Interviewer: One tyrosine stands out in this site, on a target helix beside a hydrophobic pocket. The target is an EthD family reductase from Chloroflexota, possibly just one domain, and the binder is an 87-residue minibinder.

Target: MIKFMVMFRQPENAERFENTYQDFLALVERIPDIRRRQVVHGTGSPGGAPMYYRILEIYFDSQDIMEESLKSDAGQEAGAELYRLPKDSFELLYGDVYEEDGGSTPTAEPADAPAESSAEPAEEAQAGAVKASSAD

Starting binder: GEKYKVRVTIENEDGDLHEPVLIVILKEPIEEVKSLVMKKVAVLNAFPAPNATEERPLETKVSKEEIESVPDSKVKDNIKVKIEKLN

Predicted structure:
């Protein structure tokens, strides 16, 4: 499985960016053979403000499928919309995706034991329920 | 196959110049690699290329069939190309 990523830097004009982004998304929705789409809104980083304002992630079953889909009329129209953004305002990356199970393996006693009996279970919630809210 | 460095210039309506650099690898030898032919290649690869640079060019493999399948009506006037054959 291949992921194609569009990583948008902090815009100088957020309103103008959002208008172009909405037009771009409407064109992306017409690209054939998209397996899945995700949008990440940059809310922070360990050092403070996030480098990326928004990340669009587009999944394809293979590199050949991704290339044919991006070369399609719909793909080329979406790309043309991206070129309306200022130079150097976004980055593109694609690569192989390997999906793995969650961060921790349950033990026989975790439901009965206090959460602090092991540091590992508390840490795996970092991205999920408990720690994801700490970035908010 | 034959390798070409294609510099693409795309001007948007605000006058911003996007200048991606492609490395095009032809799967089949093409006797007539003209600026028009490589301009069709740039159209085929425009979306995957927006932040490709001379230091980090986008490499792509293209067949003769793919180039010939692009109608002239898809070649955009705001796209200019400069082509350099690589050894």
């Amino acid at each position: 499985m291949i992921k194609f990523m569009v990583m948008f830097r902090q815009p100088e004009n957020a309103e103008r960016f959002e208008n172009t982004y909405q037009d771009f998304l409407a064109l992306v929705e017409r690209i054939p053979d998209i397996r899945r789409r995700q949008v990440v809104h940059g809310t922070g980083s360990p050092g403070g403000a996030p480098m990326y304002y928004r990340i669009l992630e587009i999944y394809f079953d293979s590199q050949d499928i991704m290339e044919e889909s991006l070369k399609s009329d719909a793909g080329q129209e979406a790309g043309a919309e991206l070129y309306r953004l200022p130079k150097d305002s976004f980055e593109l990356l694609y690569g192989d995706v390997y999906e793995e199970d969650g961060g921790s393996t349950p033990t026989a006693e975790p439901a009965d034991a206090p959460a602090e009996s092991s540091a590992e279970p508390a840490e795996e919630a970092q991205a999920g329920a408990v720690k994801a809210s700490s970035a908010d | 196959g034959e390798k070409y460095k294609v510099r693409v210039t795309i001007e948007n309506e605000d006058g911003d110049l996007h200048e991606p650099v492609l490395i095009v690898i032809l799967k089949e030898p093409i006797e007539e690699v003209k600026s028009l032919v490589m301009k069709k290649v740039a159209v085929l690869n425009a979306f995957p290329a927006p932040n490709a640079t001379e230091e980090r060019p986008l490499e792509t493999k293209v067949s003769k069939e793919e180039i010939e399948s692009v109608p002239d009506s898809k070649v955009k006037d705001n796209i200019k190309v400069k082509i350099e054959k690589l050894n």

How do they meet?

Designer: That tyrosine is the target's Tyr83, contacted by binder Ile10, Asn12, His18, Ala46 and Pro50. Binder Phe47 fills the pocket, among target residues including Phe4, Phe24, Ile31 and Leu70. All structures and outcomes here are computed, and none is experimentally confirmed. Each binder mutant is compared with the reference, the best design so far.

Interviewer: What does I10L+D14M+L17T do?

Designer: It is predicted to be strongly deleterious, with no reliable binding pose. In the reference, Ile10 rests against target Tyr83, Asp14 forms a salt bridge with target Arg16, and Leu17 grazes target Lys87. Methionine cannot keep that bridge, but the three effects are inseparable here.

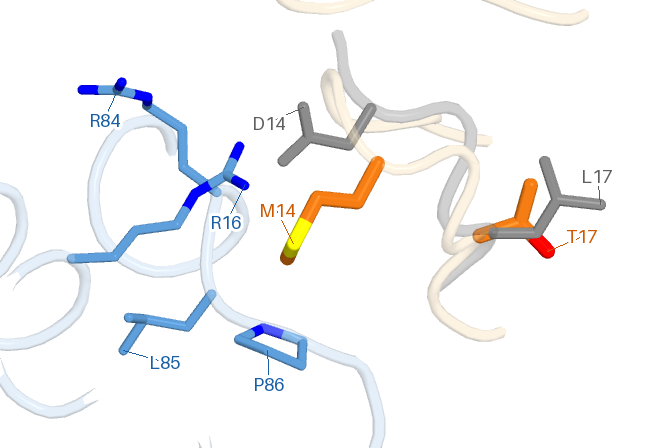
D14M and L17T near target Arg16, Arg84, Leu85 and Pro86, with old side chains gray, new ones orange and target residues blue. Each close-up shows one of several predicted models, with close polar atoms joined by dashes; the text counts only contacts that most of the models share.

Interviewer: And H18M?

Designer: Strongly deleterious, the prediction says, and the pose becomes uncertain. His18, on the binder's second strand, lies against target Tyr83 and hydrogen-bonds to the target backbone at Tyr83 and Leu85. Methionine offers bulk but probably cannot replace those bonds.

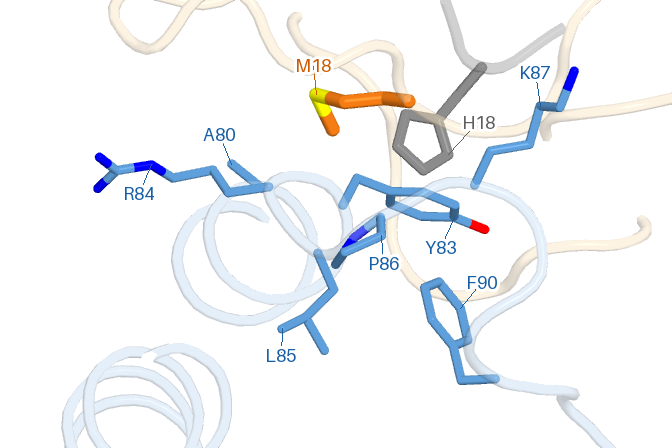
H18M with target Tyr83, Leu85 and Lys87.

Interviewer: What about P20V+N51L+K74P?

Designer: The predicted effect is severely deleterious. Val20 meets target Tyr83 more fully than proline does. However, Leu51 merely brushes target Leu92, losing asparagine's hydrogen bond to that backbone and its packing against target Glu91. Pro74 gives up the salt bridge to target Asp73. Either polar loss could contribute.

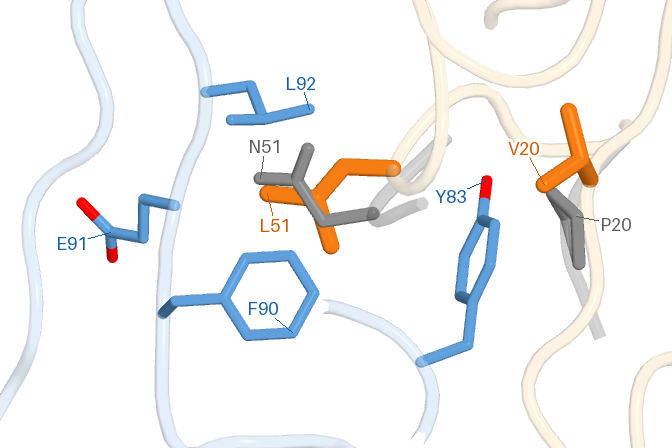
N51L and P20V with target Tyr83, Phe90, Glu91 and Leu92.

Interviewer: How does A46I+P50D+K74S fare?

Designer: It is predicted to be highly deleterious. Ile46 keeps a backbone hydrogen bond to target Tyr83 and adds packing there and at Gly79. Pro50 nestles among target Tyr83, Phe90 and Leu92, whereas Asp50 hardly reaches Leu92. Ser74 loses the bridge to target Asp73. A charge in proline's greasy niche is one plausible cause.

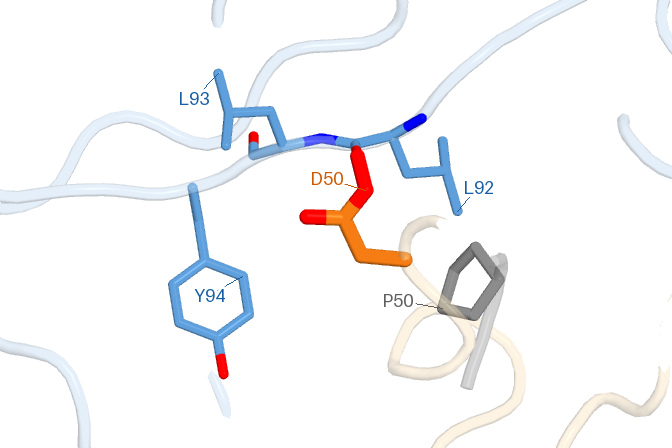
P50D, with the old binder laid onto the new pose, near target Leu92, Leu93 and Tyr94.

Interviewer: And V43Y, in the binder's first helix?

Designer: That is predicted to be strongly beneficial, and it becomes the reference. Valine only skims target Gln76, while tyrosine lies against it. Binder Leu44 gains packing with target Lys71 and Gln76, and binder Pro20 with target Tyr83. The binder's Pro48 loses target Leu70, and its Lys74 loses target Asp73. The gain may reflect this wider resettling more than the ring itself.

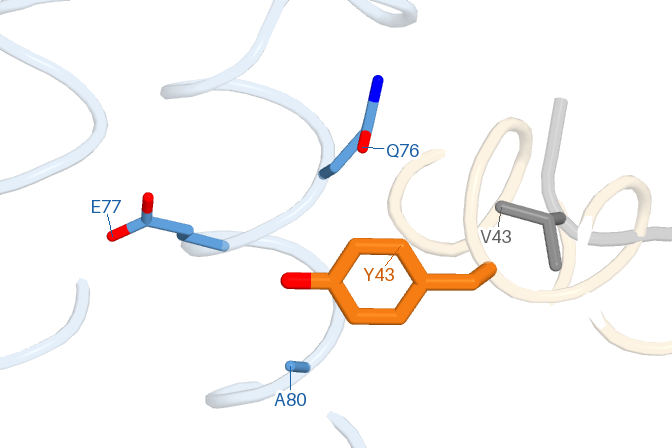
V43Y with target Gln76, Glu77 and Ala80.

Interviewer: What happens with H18D?

Designer: A heavily deleterious effect is predicted, without a dependable pose. Here histidine supplies its two hydrogen bonds and packs against target Tyr83 and Lys87. Aspartate is polar, but shorter and charged, and probably cannot reproduce that arrangement.

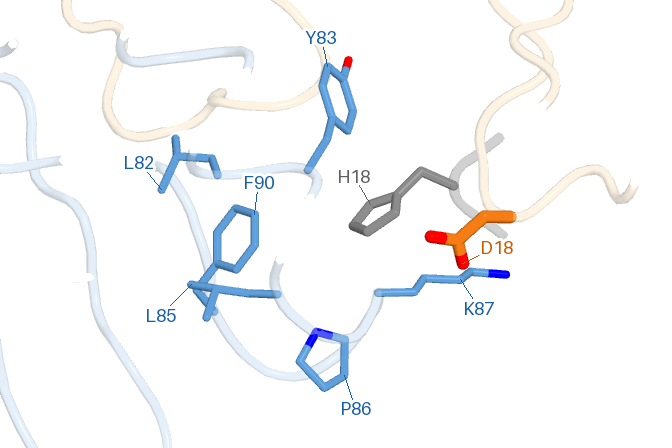
H18D laid onto the earlier pose, with target Tyr83, Leu85 and Lys87.

Interviewer: And the charge reversal K34D?

Designer: It is predicted to be neutral, so the reference stays. Neither side chain at this loop position makes a lasting target contact, which probably explains the indifference.

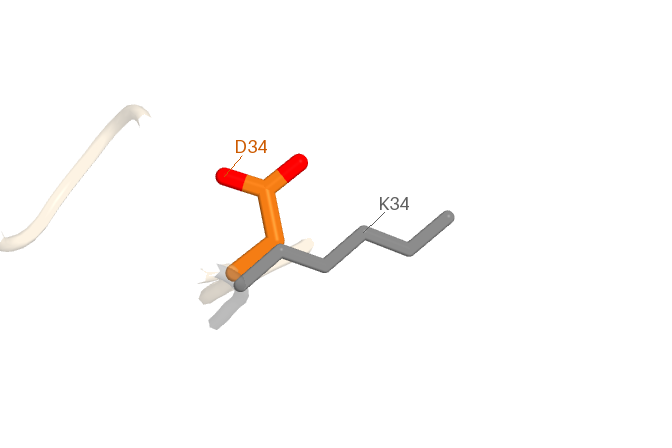
K34D, with no target residue close enough to draw.

Interviewer: What does V70T give?

Designer: A strongly deleterious prediction. Binder Val70 has only a glancing contact with target Gln76, and threonine has no steady one. Binder Leu44 also loses its packing, and binder Asn51 its hydrogen bond to the backbone of target Phe90. The added hydroxyl may unsettle the binder's own packing, since so small a direct contact hardly explains the effect.

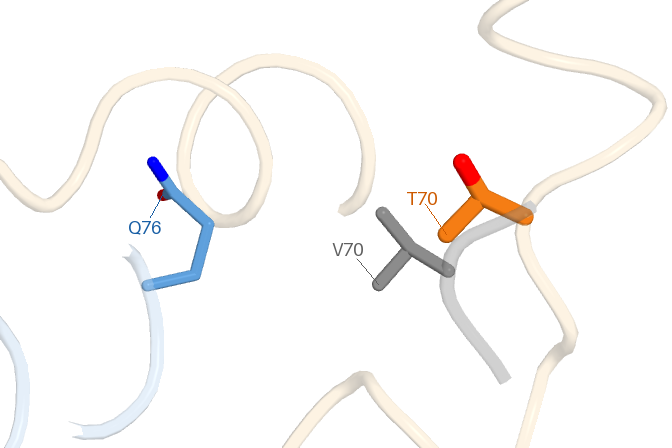
V70T with target Gln76.

Interviewer: How about H18F+A46I+F47Y?

Designer: Predicted to be severely deleterious, with no trustworthy pose. Phe18 cannot make histidine's hydrogen bonds, Ile46 adds bulk where alanine meets target Gly79, and Tyr47 brings a hydroxyl to the hydrophobic pocket. Any of these could be responsible.

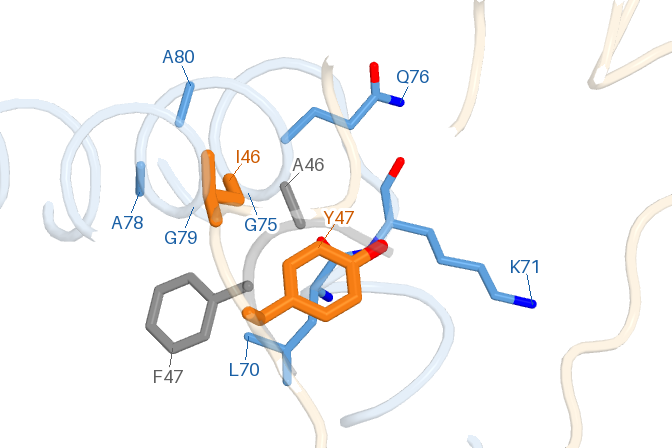
F47Y and A46I laid onto the earlier pose, with target Leu70, Gly75, Ala78 and Gly79.

Interviewer: And F47L?

Designer: It too is predicted to be strongly deleterious. Phenylalanine reaches deep, to target Phe4, Val6, Phe24, Val28 and Ile31. Leucine packs only against target Tyr83, the pose shifts, and binder Pro20 and Leu44 lose their packing. Hydrophobicity alone seems insufficient: the pocket probably needs the ring's size and flat shape.

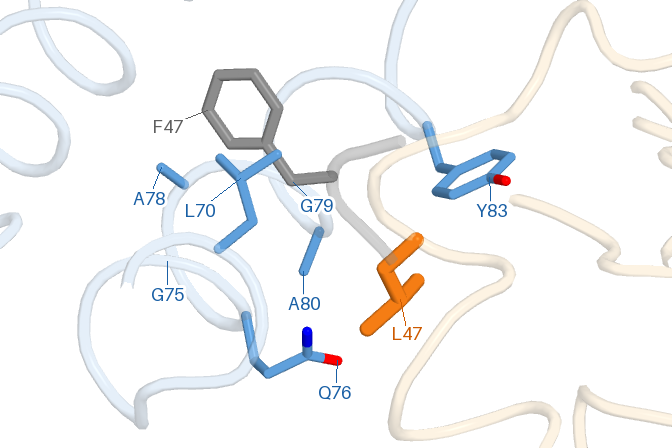
F47L with target Leu70, Gly79 and Tyr83.

Interviewer: What about P50D by itself?

Designer: The prediction is sharply deleterious, and no convincing pose remains. Proline stiffens the loop and fits against target Tyr83, Phe90 and Leu92. Aspartate probably sacrifices that shape and is costly to bury, so it may well account for much of the earlier triple mutant's loss.

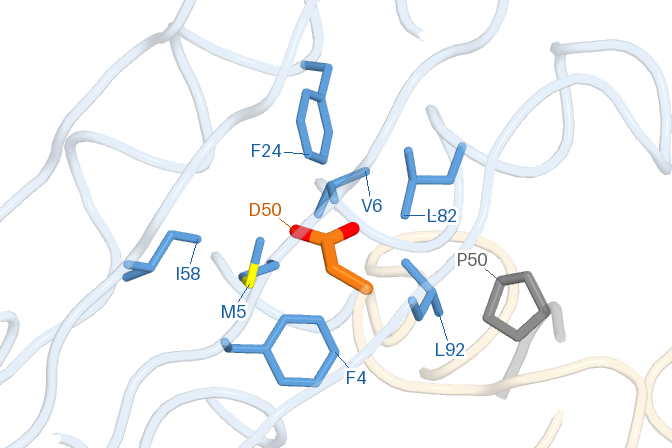
P50D laid onto the earlier pose, with target Phe4, Val6, Leu82 and Leu92.

Interviewer: And A46V?

Designer: It is predicted to be strongly deleterious. Alanine sits against target Gly79. Valine adds contact with target Gln76 and Tyr83, including a backbone hydrogen bond to the latter, but binder Pro20 loses Tyr83 and binder Leu44 loses Gln76. A branched side chain may wedge the surfaces apart, which would fit the isoleucine mutants too.

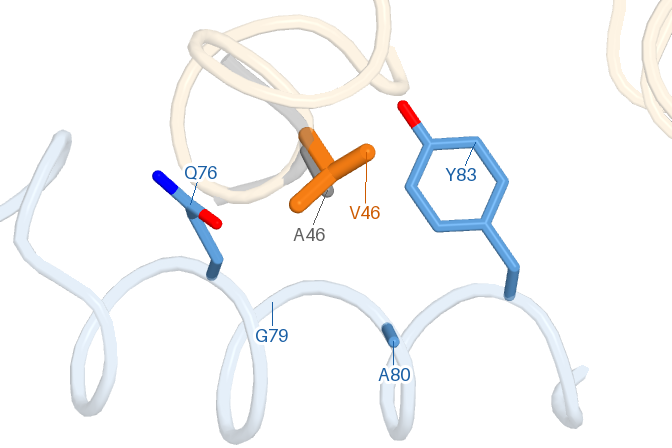
A46V with target Gln76, Gly79, Ala80 and Tyr83.

Interviewer: What comes of G1M+S35D+Y43V?

Designer: It is predicted to be beneficial, and all three mutations enter the new reference. Positions 1 and 35 make no steady target contact before or after. The restored Val43 now packs against target Gln76, as tyrosine does. Binder Lys74 regains its bridge to target Asp73 and hydrogen-bonds to Gln76, while binder Leu44 loses its packing on Gln76. No single mutation can be credited, but Tyr43 is evidently dispensable here.

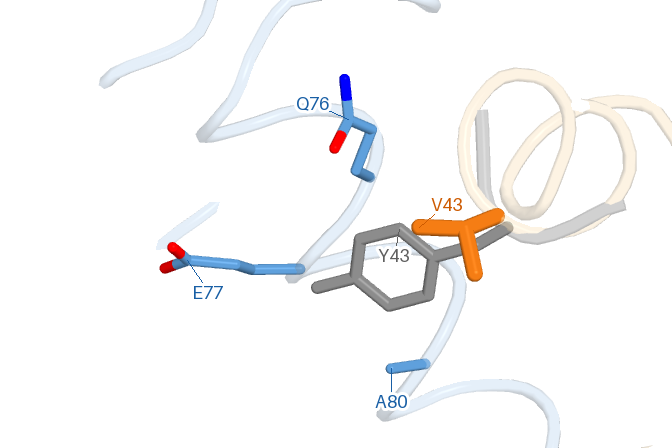
Y43V with target Gln76, Glu77 and Ala80.

Interviewer: And D16Y+L44A+K61M?

Designer: Together they are predicted to be highly deleterious. Tyr16 spreads over target Arg84, Leu85 and Pro86, where aspartate just brushes Pro86. Ala44 keeps leucine's light contacts. Met61 loses a backbone hydrogen bond to target Lys71, though binder Thr60 gains a bond to that lysine. Binder Asn12 loses its packing on target Arg84 and its bond to Leu85, perhaps crowded by the new ring.

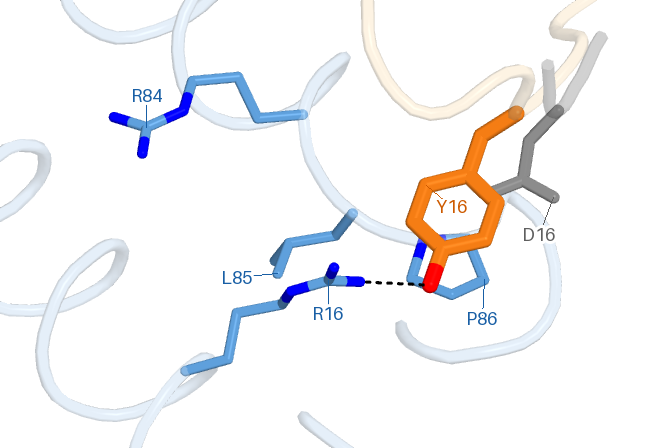
D16Y with target Arg16, Arg84, Leu85 and Pro86.

Interviewer: How does P20D+V62Y+V70I turn out?

Designer: Strongly deleterious, as predicted for the complex. Asp20 trades packing against target Tyr83 for a hydrogen bond, Tyr62 makes fuller contact with target Lys71, and Ile70 still only grazes target Gln76. Elsewhere, binder Pro48 loses target Phe4, and binder Asn51 loses its packing on target Glu91 and its bond to Leu92. Those losses may outweigh the gains.

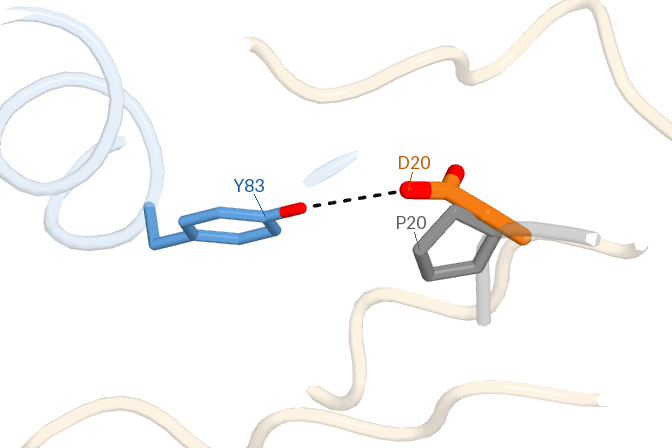
P20D with target Tyr83.

Interviewer: What about K74R?

Designer: It is predicted to be strongly deleterious. Lysine bridges target Asp73 and Glu77 and hydrogen-bonds to Gln76. Arginine keeps Asp73 and Gln76 but misses Glu77. Lysine's compact tip may suit the spacing better, although one lost bridge is a thin explanation for so large an effect.

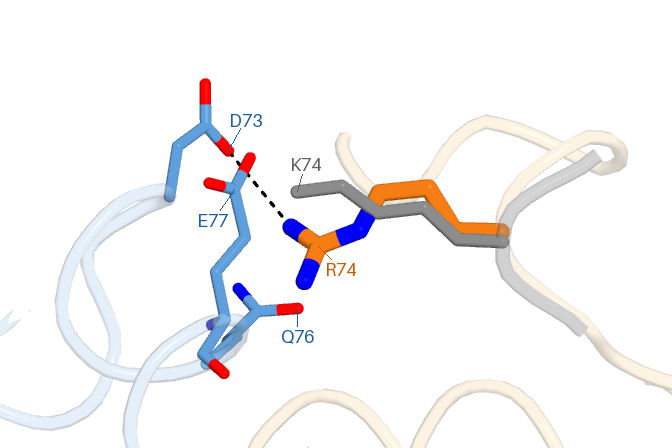
K74R with target Asp73, Gln76 and Glu77.

Interviewer: And L44I?

Designer: Neutral is the prediction, so it is not kept. Leucine lightly touches target Leu70, Lys71 and Gln76, while isoleucine packs against Lys71. Binder Phe47 gains target Leu82, and binder Pro48 loses target Phe4. Binder Lys74 loses target Glu77 here too, so that bridge alone seems not to be decisive.

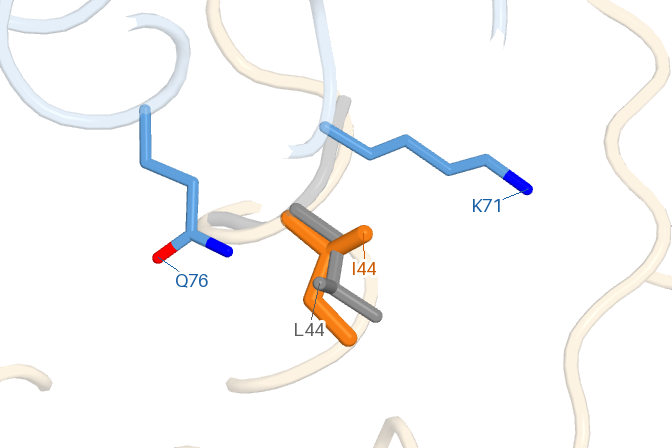
L44I with target Lys71 and Gln76.

Interviewer: What does L17T do alone?

Designer: It is predicted to be neutral, leaving the reference unchanged. Both side chains only skim target Lys87, and binder Asp16 gains packing with target Pro86. This points toward I10L or D14M as the trouble in the first mutant, though the background differs.

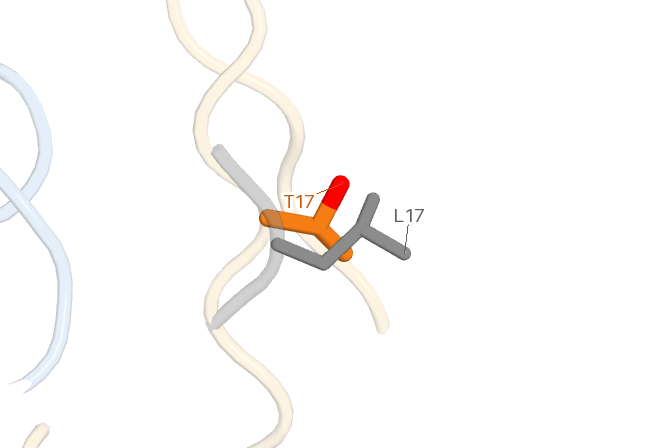
L17T, with no target residue close enough to draw.

Interviewer: Which design is best overall?

Designer: The one from G1M+S35D+Y43V, which is predicted to be far better than the start and has a confidently modelled interface. It differs from the start only by G1M+S35D. Neither residue steadily touches the target, so their direct contacts do not explain the gain.

Final binder: MEKYKVRVTIENEDGDLHEPVLIVILKEPIEEVKDLVMKKVAVLNAFPAPNATEERPLETKVSKEEIESVPDSKVKDNIKVKIEKLN

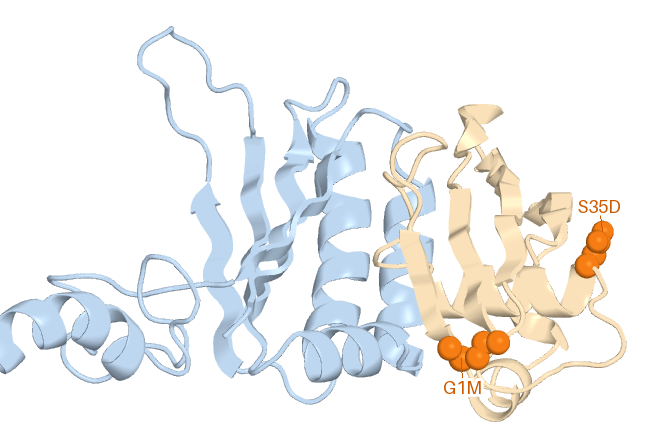
The final complex, with the target pale blue, the binder pale orange and the side chains that differ from the start as orange spheres.

Interviewer: So what does this target want from a binder?

Designer: The predictions favor phenylalanine at binder position 47 to fill the pocket, a small alanine at 46 against target Gly79, and proline at 50 among target Tyr83, Phe90 and Leu92. They favor histidine at 18, combining ring packing with hydrogen bonds to the target backbone, and lysine at 74 beside target Asp73. Valine is preferred to threonine at 70. Binder Asn12 and Asn51 also bond to the target backbone, and binder Asp14 pairs with target Arg16, though none is changed alone.

Binder positions 17, 34 and 44 tolerate the single mutations tried, and 43 accommodates valine or tyrosine. The predictions argue against branching at 46, a smaller aliphatic residue at 47, negative charge at 18 or 50, and extra contacts that come at the expense of existing ones.